Minibinder design against a flowering-plant aprataxin

A tyrosine in a loop of aprataxin, with an isoleucine beside it, is the landmark of this site on the flowering-plant protein. Nearby lie a run of glycines, a valine-rich loop and a hydrophobic helix. The binder is a helical miniprotein of 76 residues. All structures here are computed, and each effect on binding is a judgement drawn from a predicted interface, not a measurement.

Target sequence: MTRTLSLLVGGARALQAILVLGARKAPNPRNLPKFPIFDFRPLSIQNSATFRVVVAQMEESPVSQAGISSSAGRRERVGEVDCFELSPSSVLKLQKGDITTWFVDGLTDAIVNAANERMLGGGGVDGAIHRAAGPELKMACYEMPEVLPGVRCPTGEARITPAFQLPVSRVIHTVGPVYGVVQNAEFLLRSAYRNSLKLAKDKNIQYIAFPAISCGIYSYPLDEASKIAITTVKEFPNDFKEVHFVLFSDDIYRAWLEAALEFM

Starting binder: DDDDDEIVNKFKKMLRIVFGNDGDSEEMKRMEKVMEKALKRYKESESNGDDDDDDFYDFMYILKKVLEAIIKKLEQ

The predicted pose of the binder on its target:
Amino acid sequence: MTRTLSLLVGGARALQAILVLGARKAPNPRNLPKFPIFDFRPLSIQNSATFRVVVAQMEESPVSQAGISSSAGRRERVGEVDCFELSPSSVLKLQKGDITTWFVDGLTDAIVNAANERMLGGGGVDGAIHRAAGPELKMACYEMPEVLPGVRCPTGEARITPAFQLPVSRVIHTVGPVYGVVQNAEFLLRSAYRNSLKLAKDKNIQYIAFPAISCGIYSYPLDEASKIAITTVKEFPNDFKEVHFVLFSDDIYRAWLEAALEFM
Amino acid sequence: DDDDDEIVNKFKKMLRIVFGNDGDSEEMKRMEKVMEKALKRYKESESNGDDDDDDFYDFMYILKKVLEAIIKKLEQ
Repeated sequence: MTRTLSLLVGGARALQAILVLGARKAPNPRNLPKFPIFDFRPLSIQNSATFRVVVAQMEESPVSQAGISSSAGRRERVGEVDCFELSPSSVLKLQKGDITTWFVDGLTDAIVNAANERMLGGGGVDGAIHRAAGPELKMACYEMPEVLPGVRCPTGEARITPAFQLPVSRVIHTVGPVYGVVQNAEFLLRSAYRNSLKLAKDKNIQYIAFPAISCGIYSYPLDEASKIAITTVKEFPNDFKEVHFVLFSDDIYRAWLEAALEFM
Repeated sequence: DDDDDEIVNKFKKMLRIVFGNDGDSEEMKRMEKVMEKALKRYKESESNGDDDDDDFYDFMYILKKVLEAIIKKLEQ
């Protein structure tokens, strides 16, 4: 009992210190350089030519001695994009890139933001998305109702906003787990992907792009996260024209490619 | 900042008390690692003279989630 009480007091003091540090405001002027716009974007070109494309380089391509396994031979690489058939009407695409510049038509496309539960920005891809969208995105997120004090989007859930200055039509905000902090992290990460896809479907999004949710500071192991991401997208084989992963580093891209080769 | 290190050390002490010797070590170690990673990234951002508070807010969010896990364990 004495240890429990002491721990609760120490926890409350730590939380209070966190809140005090968070209350200090620094101005955040938006003087970031704009991304260059040479928009013969490979993505637009890819969309028109994606389905039956030529051989990708497959260094570990197993002999794909084709007559043996059918699903392992579905990888196709066009330029720097790896494509996998989800169904006759739908394709999964993997690429390295900056998700803040990704779009297809600006009408039926969306990017997914790896947010926290407050939805008011952070580091990593969340910060990049907010900077590229402009301040209206944070204002739209602020107007979202809190379902618990300080929580607009519980871990595993998803919310949708306009995209403002981003080139896509919408942003879907989802919250993945902080790895190692919860016991059901796999369920929560899968829920973040699944609820984002369900929400996109309900909003008639036809083109959706994901980052690697929870794989930055949230520290989800790449080999596990990639399998969850890929297998969850497979639950939606006919609901989108294209599902993209726009991944910012080589190690994340490699993990996603390995999962796609195994499960697609 | 020395204050940020002290906060993390207090959280580590709480983790050792709550997750003591019982089925504890992997869960405790993972929480310690994520706090340290978040602190390191914030310190690197600060040493670059960056006025942007994004990494600080991520560090604070991680601490909040660890505190929630500690409280949840105590309520069991």

The landmark is the target's Tyr218, which meets Tyr61 and Ile62 of the binder's third helix. The binder's second helix runs past target Ile217 and the loop from Val178 to Val181, while its first helix lies against the target's N-terminal region. Each mutant is made from the working design, the best so far, and compared with it.

The first mutant is I17E/M31I. Binder Ile17 has no lasting contact, and Met31 rests against target Val181. Scored against the target, this variant shows a predicted loss in affinity. The binder moves, with Glu17 only grazing target Leu7 and Ile31 only grazing Gly180 and Val181. A shorter, branched side chain may lack methionine's reach, though the new charge could also contribute.

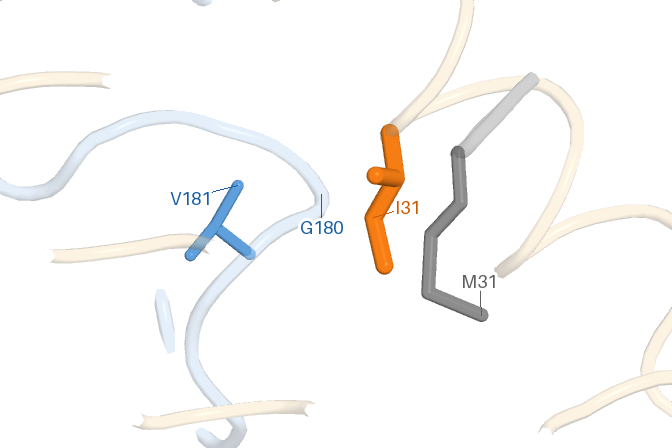
M31I near target Gly180 and Val181, with the old side chain gray, the new one orange and target residues blue. Each close-up shows one of several predicted models, with close polar atoms joined by dashes; the text goes by what most predictions agree on, which may be fewer bonds.

M14L/M31F changes binder Met14, which brushes target Gly10 and Gly11, and again Met31 on target Val181. The predicted binding outlook is negative. In a shifted pose, Leu14 settles against target Gly11, Ala14 and Phe38, but Phe31 scarcely reaches Val181. Both replacements for Met31 loosen that contact, suggesting that a flexible chain suits the spot, although neither is tested alone.

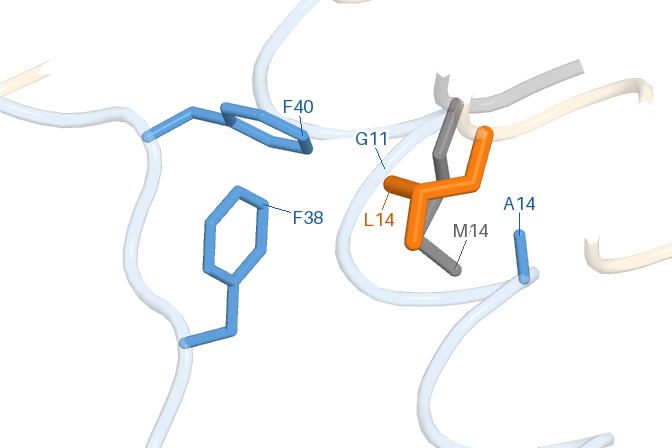
M14L by target Gly11, Ala14, Phe38 and Phe40, with the old binder overlaid on the new pose.

R30Y/A69Y replaces binder Arg30, which lies along target Tyr179 and Gly180, and Ala69, which skims Val181. The pair is predicted to weaken affinity. Tyr30 keeps arginine's partners, Tyr69 meets target Val181 and Val182, and the binder repositions. Two large rings may be more than this loop can accommodate in the earlier arrangement.

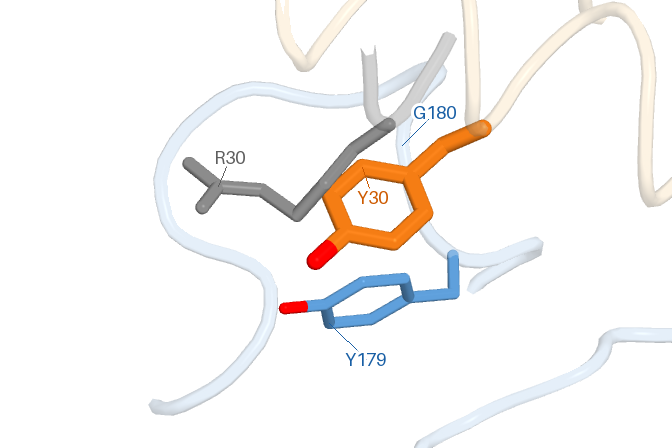
R30Y beside target Tyr179 and Gly180.

In I7L/L67A, binder Ile7 starts out lightly touching target Ala17 and Leu21, and Leu67 sits against Leu15. With these swaps applied, binding is expected to hold. Leu7 fits against target Ala17, Ile18 and Leu21, while Ala67 nearly loses Leu15. The gain and loss may cancel, or neither contact may matter much.

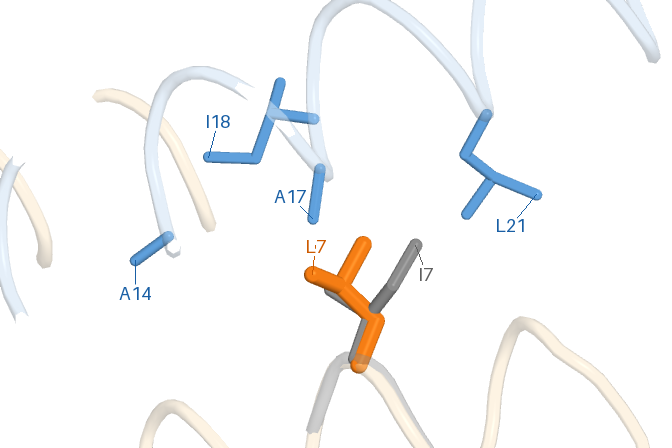
I7L among target Ala14, Ala17, Ile18 and Leu21, with the old binder overlaid on the new pose.

A38V/D51Y alters binder Ala38, which contacts target Ile217, and Asp51, a loop residue with no regular partner. This variant shows a large predicted loss in affinity. Val38 still meets Ile217 and Tyr51 finds no partner, but the binder shifts and its Lys37 loses both Ile217 and a hydrogen bond to the target's Gly216 backbone. Valine's extra bulk plausibly pries this close contact apart, though an effect of Tyr51 cannot be excluded.

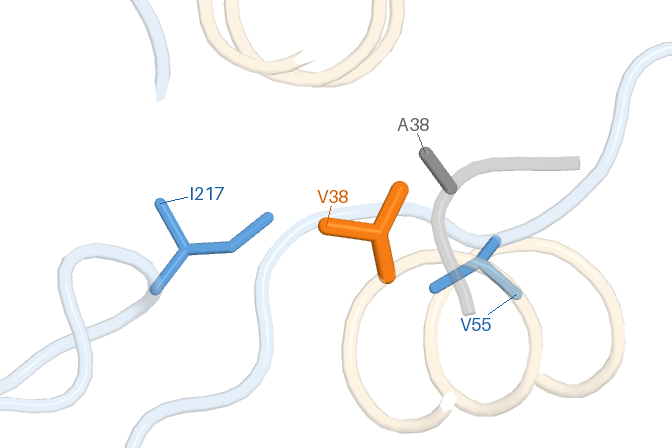
A38V near target Val55 and Ile217.

R41W/F56W takes binder Arg41, against target Ile217, and Phe56, against Leu21. The computed outlook for binding is unfavorable. Trp41 retains Ile217, and Trp56 hydrogen-bonds to the target's Gly22 backbone and spreads over Lys25, Ala26 and Pro27. However, the binder moves and its Lys37 again lets go of Gly216 and Ile217. The new surface apparently does not make up for that disturbance.

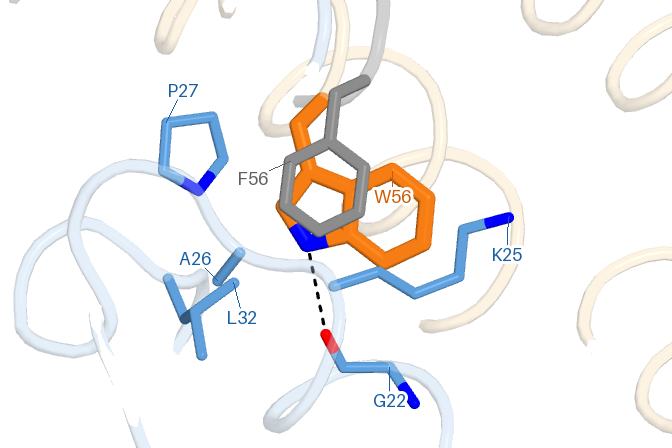
F56W with target Gly22, Lys25, Ala26, Pro27 and Leu32, the old binder overlaid on the new pose.

M60F/Y61H changes neighbors on the third helix. Binder Met60 touches target Ile18 and Leu21, while Tyr61 nestles among Asn116, Glu117 and Tyr218 and hydrogen-bonds to the Glu117 backbone. These swaps sharply weaken predicted affinity. Phe60 meets target Ile18, Leu19 and Gly22. His61 keeps tyrosine's neighbors but bonds to Tyr218 instead, and binder Lys37 loses its bond to Gly216. Histidine is probably too short to reach the Glu117 backbone, although Phe60 may share the cost.

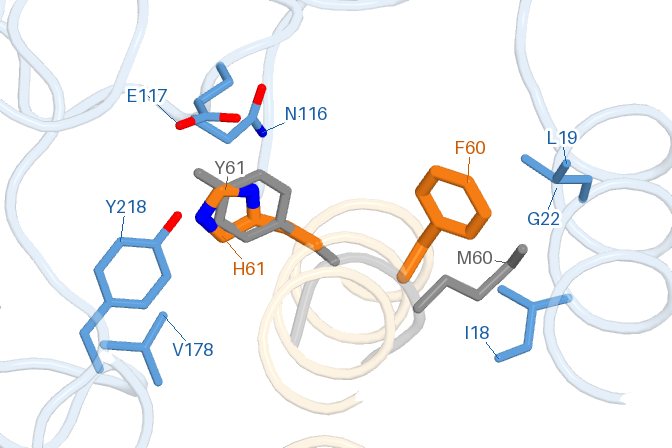
Y61H and M60F with target Ile18, Leu19, Gly22, Asn116, Glu117, Val178 and Tyr218.

D58F/I62L involves binder Asp58, which sits between target Gly122 and Ile217 and hydrogen-bonds to the Gly123 backbone, and Ile62, which contacts Val178 and Tyr218. With both applied, predicted binding is greatly reduced. The mutant cannot be placed reliably, so its contacts are unknown. Phenylalanine cannot make aspartate's side-chain hydrogen bond and may crowd the glycine loop, while leucine could fit poorly beside Tyr218.

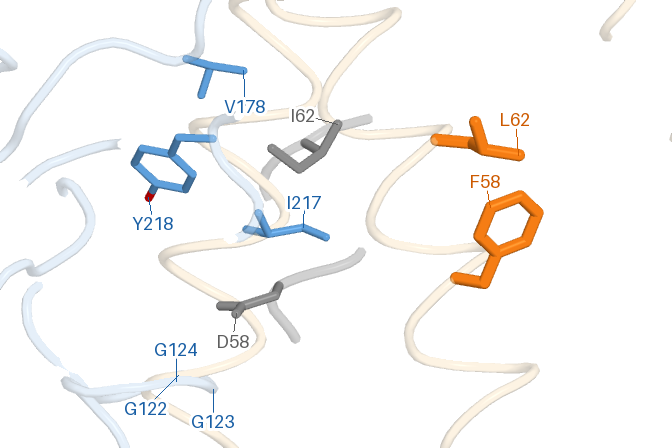
D58F and I62L, overlaid on the earlier design's pose, with target Gly122, Gly123, Gly124, Val178, Ile217 and Tyr218.

In D52N/D54G, binder Asp52 has no lasting contact. Asp54 lies against target Gly122 and Gly123, forms a backbone-to-backbone hydrogen bond with Gly123, and makes a salt bridge with Arg131. This variant shows a predicted gain in affinity and becomes the working design. Asn52 remains free, and in the adjusted pose Gly54 keeps only the backbone bond, so the salt bridge appears dispensable. Glycine may ease the approach to the loop, or removing two charges from a very acidic stretch may help.

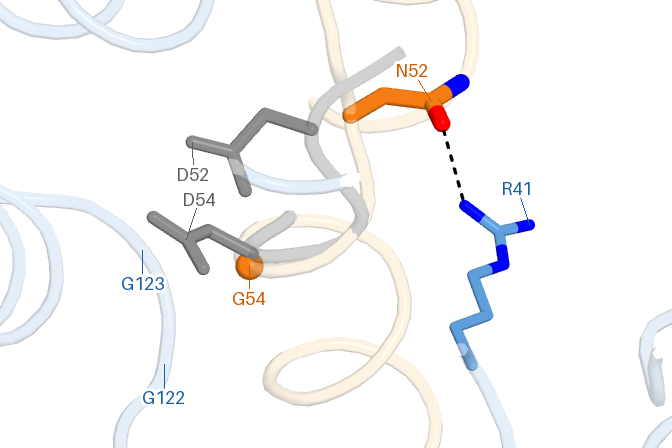
D54G and D52N with target Arg41, Gly122 and Gly123, the old binder overlaid on the new pose.

I7L/D55W changes binder Ile7, now against target Ala17 and Leu21, and Asp55, at the fringe of Gly123 and Gly124. The predicted binding outlook is negative. Trp55 covers both glycines and target Ile217, but the binder's first helix loses contacts: Leu7 comes free, Phe11 leaves target Ala14 and Ile18, and Asp3 loses a salt bridge to target Arg24. Since I7L is tolerated in other company, the bulky tryptophan is the likelier cause.

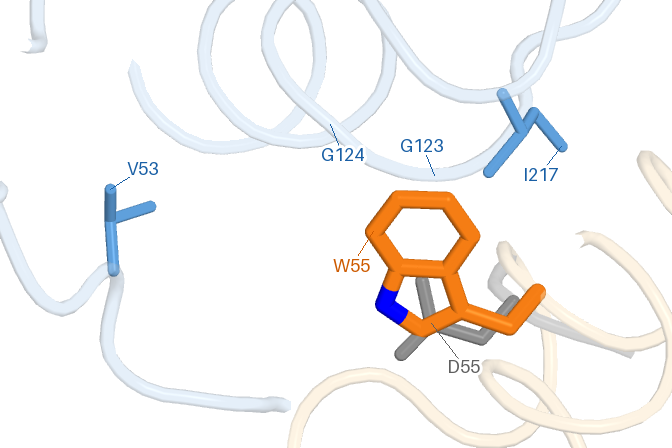
D55W near target Val53, Gly123, Gly124 and Ile217.

I7F/Y57F revisits binder Ile7, on target Ala17 and Leu21, together with Tyr57, which has no regular partner. The pair is predicted to lower affinity. Phe7 makes no lasting contact, Phe57 just reaches target Arg118, and binder Asp3 and Phe11 lose the same partners as before. The rings seem to offer little in return, but the contacts do not show which swap is responsible.

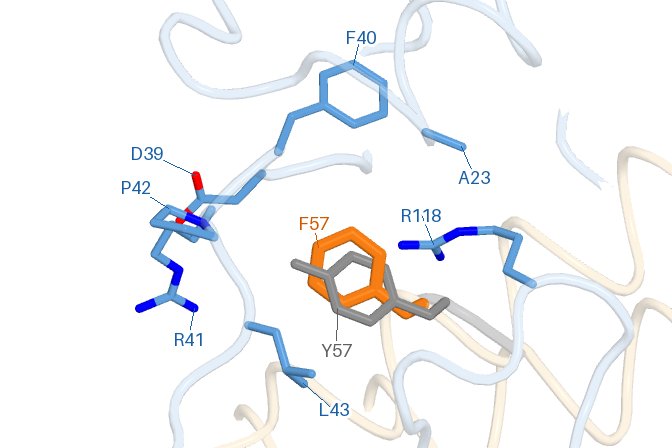
Y57F with target Ala23, Asp39, Phe40, Arg41, Pro42, Leu43 and Arg118.

K64S/K72E replaces two binder lysines, Lys64 skimming target Glu117 and Val151, and Lys72 skimming Gln183. With these applied, binding is expected to be maintained, and the working design stays. Ser64 meets target Leu19 and Glu72 has no partner, so neither lysine seems essential. Binder Asp3 again loses target Arg24, which cautions against blaming that salt bridge for the previous two results.

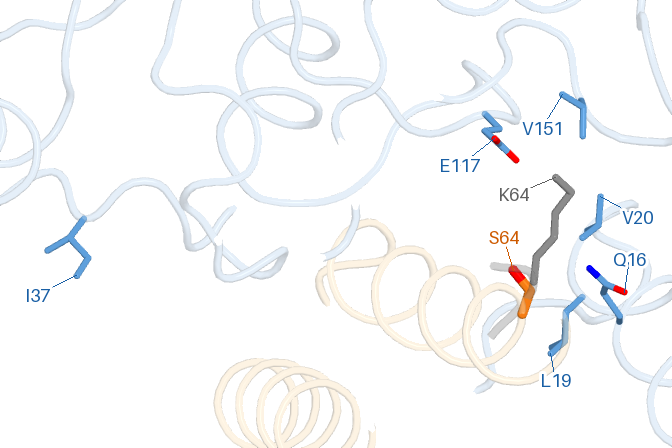
K64S with target Gln16, Leu19, Val20, Ile37, Glu117 and Val151.

K33N/L74A alters binder Lys33, which has no stable contact, and Leu74, which rests on target Leu7. The variant shows essentially no change in predicted affinity. Asn33 brushes target Ser219, and Ala74 still reaches Leu7 as the binder resettles. This end of the third helix apparently does not need a large side chain.

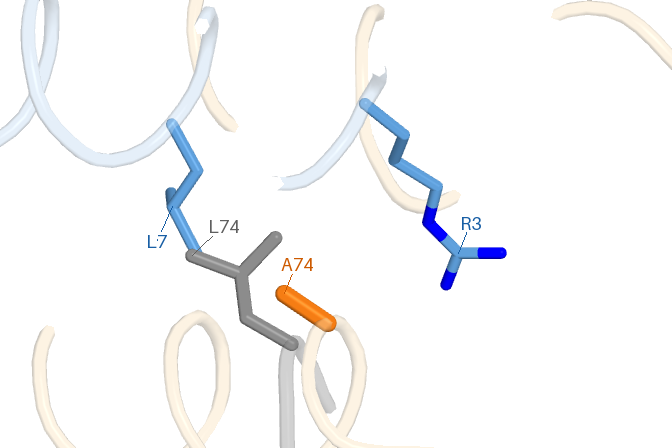
L74A near target Arg3 and Leu7.

K10G/A69G removes the side chains of binder Lys10 and Ala69, in faint contact with target Ala17 and Val181 respectively. The computed binding outlook is neutral. Gly10 loses touch, while Gly69 stays just within reach of Val181. Both positions look peripheral, though glycine generally costs some helix stability.

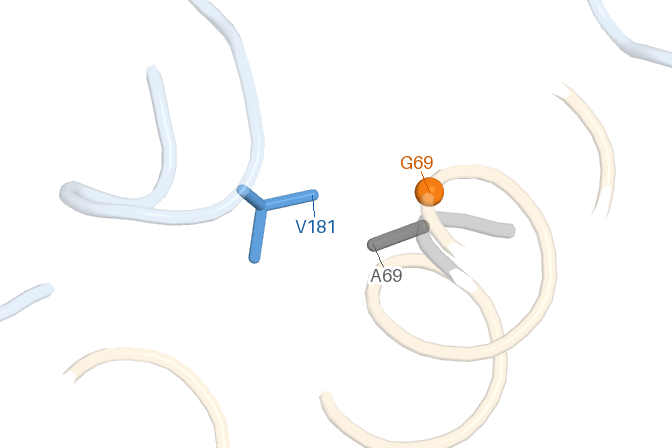
A69G beside target Val181.

E27R/R30L changes binder Glu27, which grazes target Gly180, and Arg30, which now leans on the same glycine. The pair improves predicted affinity and is carried into the working design. Arg27 hydrogen-bonds to the target backbone at Gly180 and Val181 and lies against Gln183, while Leu30 covers Tyr179 and Gly180. The binder shifts, bringing its Lys65 onto Val181. Arginine can donate to exposed carbonyls where glutamate cannot, and leucine offers a compact nonpolar surface. That division of labor plausibly explains the gain, but neither swap is isolated.

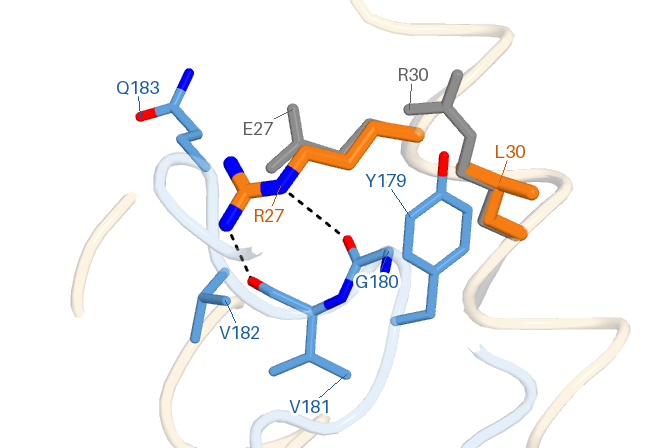
E27R and R30L along target Tyr179 to Gln183, with the old binder overlaid on the new pose.

In Y57D/D58S, binder Tyr57 starts in slight contact with target Arg118, and Asp58 lies against Gly122 and Ile217 while bonding to the Gly123 backbone. With these swaps, predicted binding is about the same. Asp57 brushes target Gly122, and Ser58 preserves the hydrogen bond despite giving up the packing. Set beside D58F/I62L, this suggests that position 58 needs a small hydrogen-bonding group more than a charge, although Asp57 might compensate.

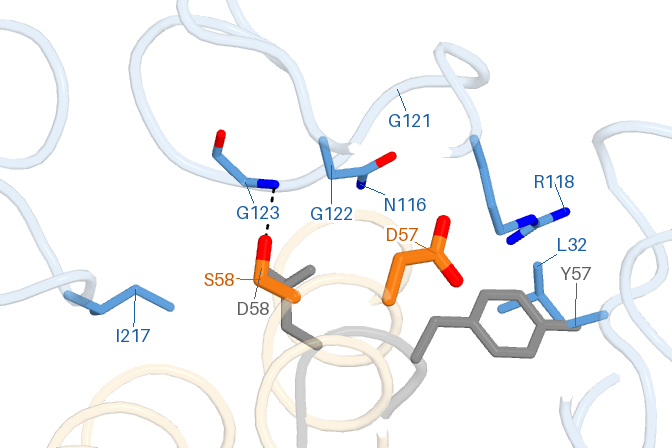
D58S and Y57D with target Leu32, Asn116, Arg118, Gly121 to Gly123 and Ile217.

K10M/R41E replaces binder Lys10, now free of the target, and Arg41, which lies against target Ile217. This variant shows a steep predicted loss in affinity. Neither new residue holds a contact, and the displaced binder's Leu67 leaves target Leu15. As position 10 tolerates glycine, R41E is the stronger suspect. Glutamate is shorter than arginine and adds negative charge near the binder's acidic loop. Tryptophan here keeps Ile217 yet also comes with a loss, so packing alone may not suffice.

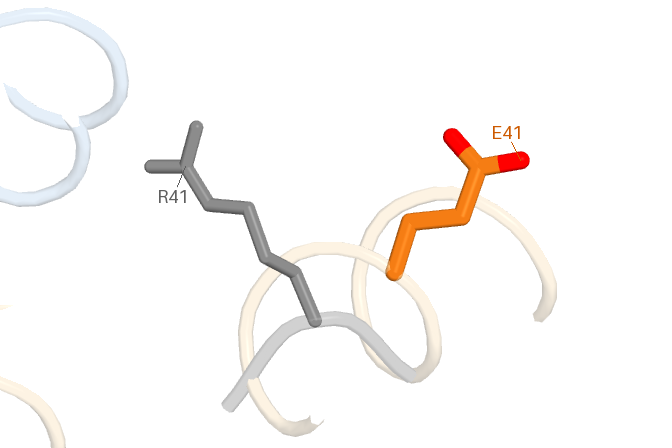
R41E, with the old binder overlaid on the new pose and no target residue close enough to draw.

I7L/K33N combines swaps at binder Ile7 and Lys33, neither of which now has a lasting contact. The predicted binding outlook is neutral. Leu7 stays free and Asn33 brushes target Ser219, while binder Lys37 trades its hydrogen bond to Gly216 for one to Ser219. Either partner may therefore serve that lysine.

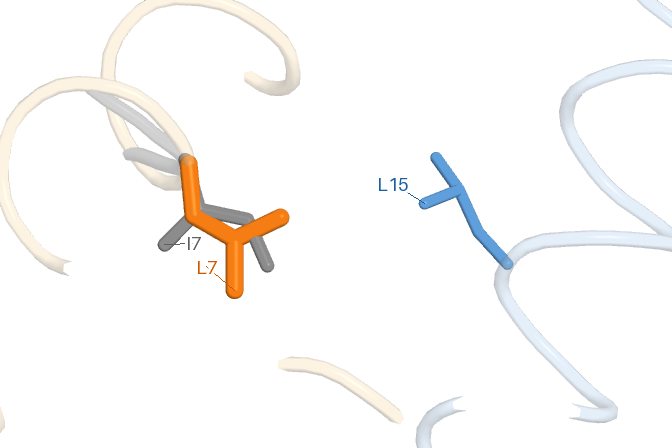
I7L with target Leu15, the old binder overlaid on the new pose.

The best design overall is the starting binder with E27R/R30L/D52N/D54G. It is predicted to bind better than the start, and its interface is modelled with confidence.

Final binder: DDDDDEIVNKFKKMLRIVFGNDGDSERMKLMEKVMEKALKRYKESESNGDDNDGDFYDFMYILKKVLEAIIKKLEQ

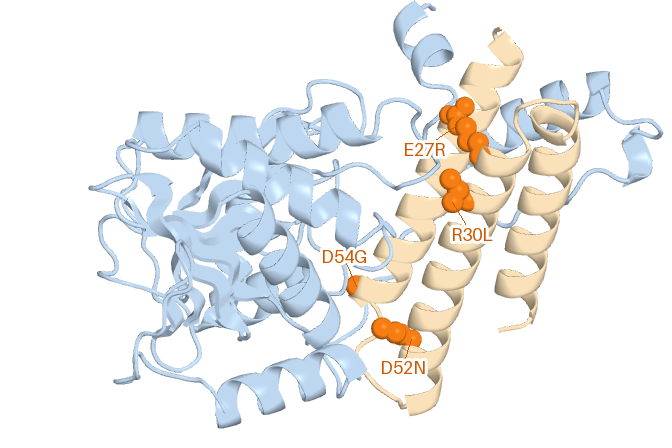
The final complex, target pale blue and binder pale orange, with side chains that differ from the start as orange spheres.

The predictions favor a binder whose second and third helices grip the target's loops, though paired swaps leave individual roles inferred. At the center, they favor binder Tyr61 bonding to the target's Glu117 backbone, Ile62 against Val178 and Tyr218, and Lys65 paired with Glu117. Along target Tyr179 to Gln183, they favor a long hydrogen-bond donor at binder position 27, a compact hydrophobe at 30 and flexible methionine at 31. Around target Ile217, they favor keeping binder Lys37, a small residue at 38 and arginine at 41. The target's glycine loop suits glycine at binder position 54 and a small polar side chain at 58.

Binder positions 10, 33, 64, 67, 72 and 74 look more forgiving. The changes to avoid are added bulk beside target Ile217 or the glycine loop, a shorter ring at binder position 61 and an acid at 41. Large aromatics often add contacts here, but none comes with a predicted gain in affinity.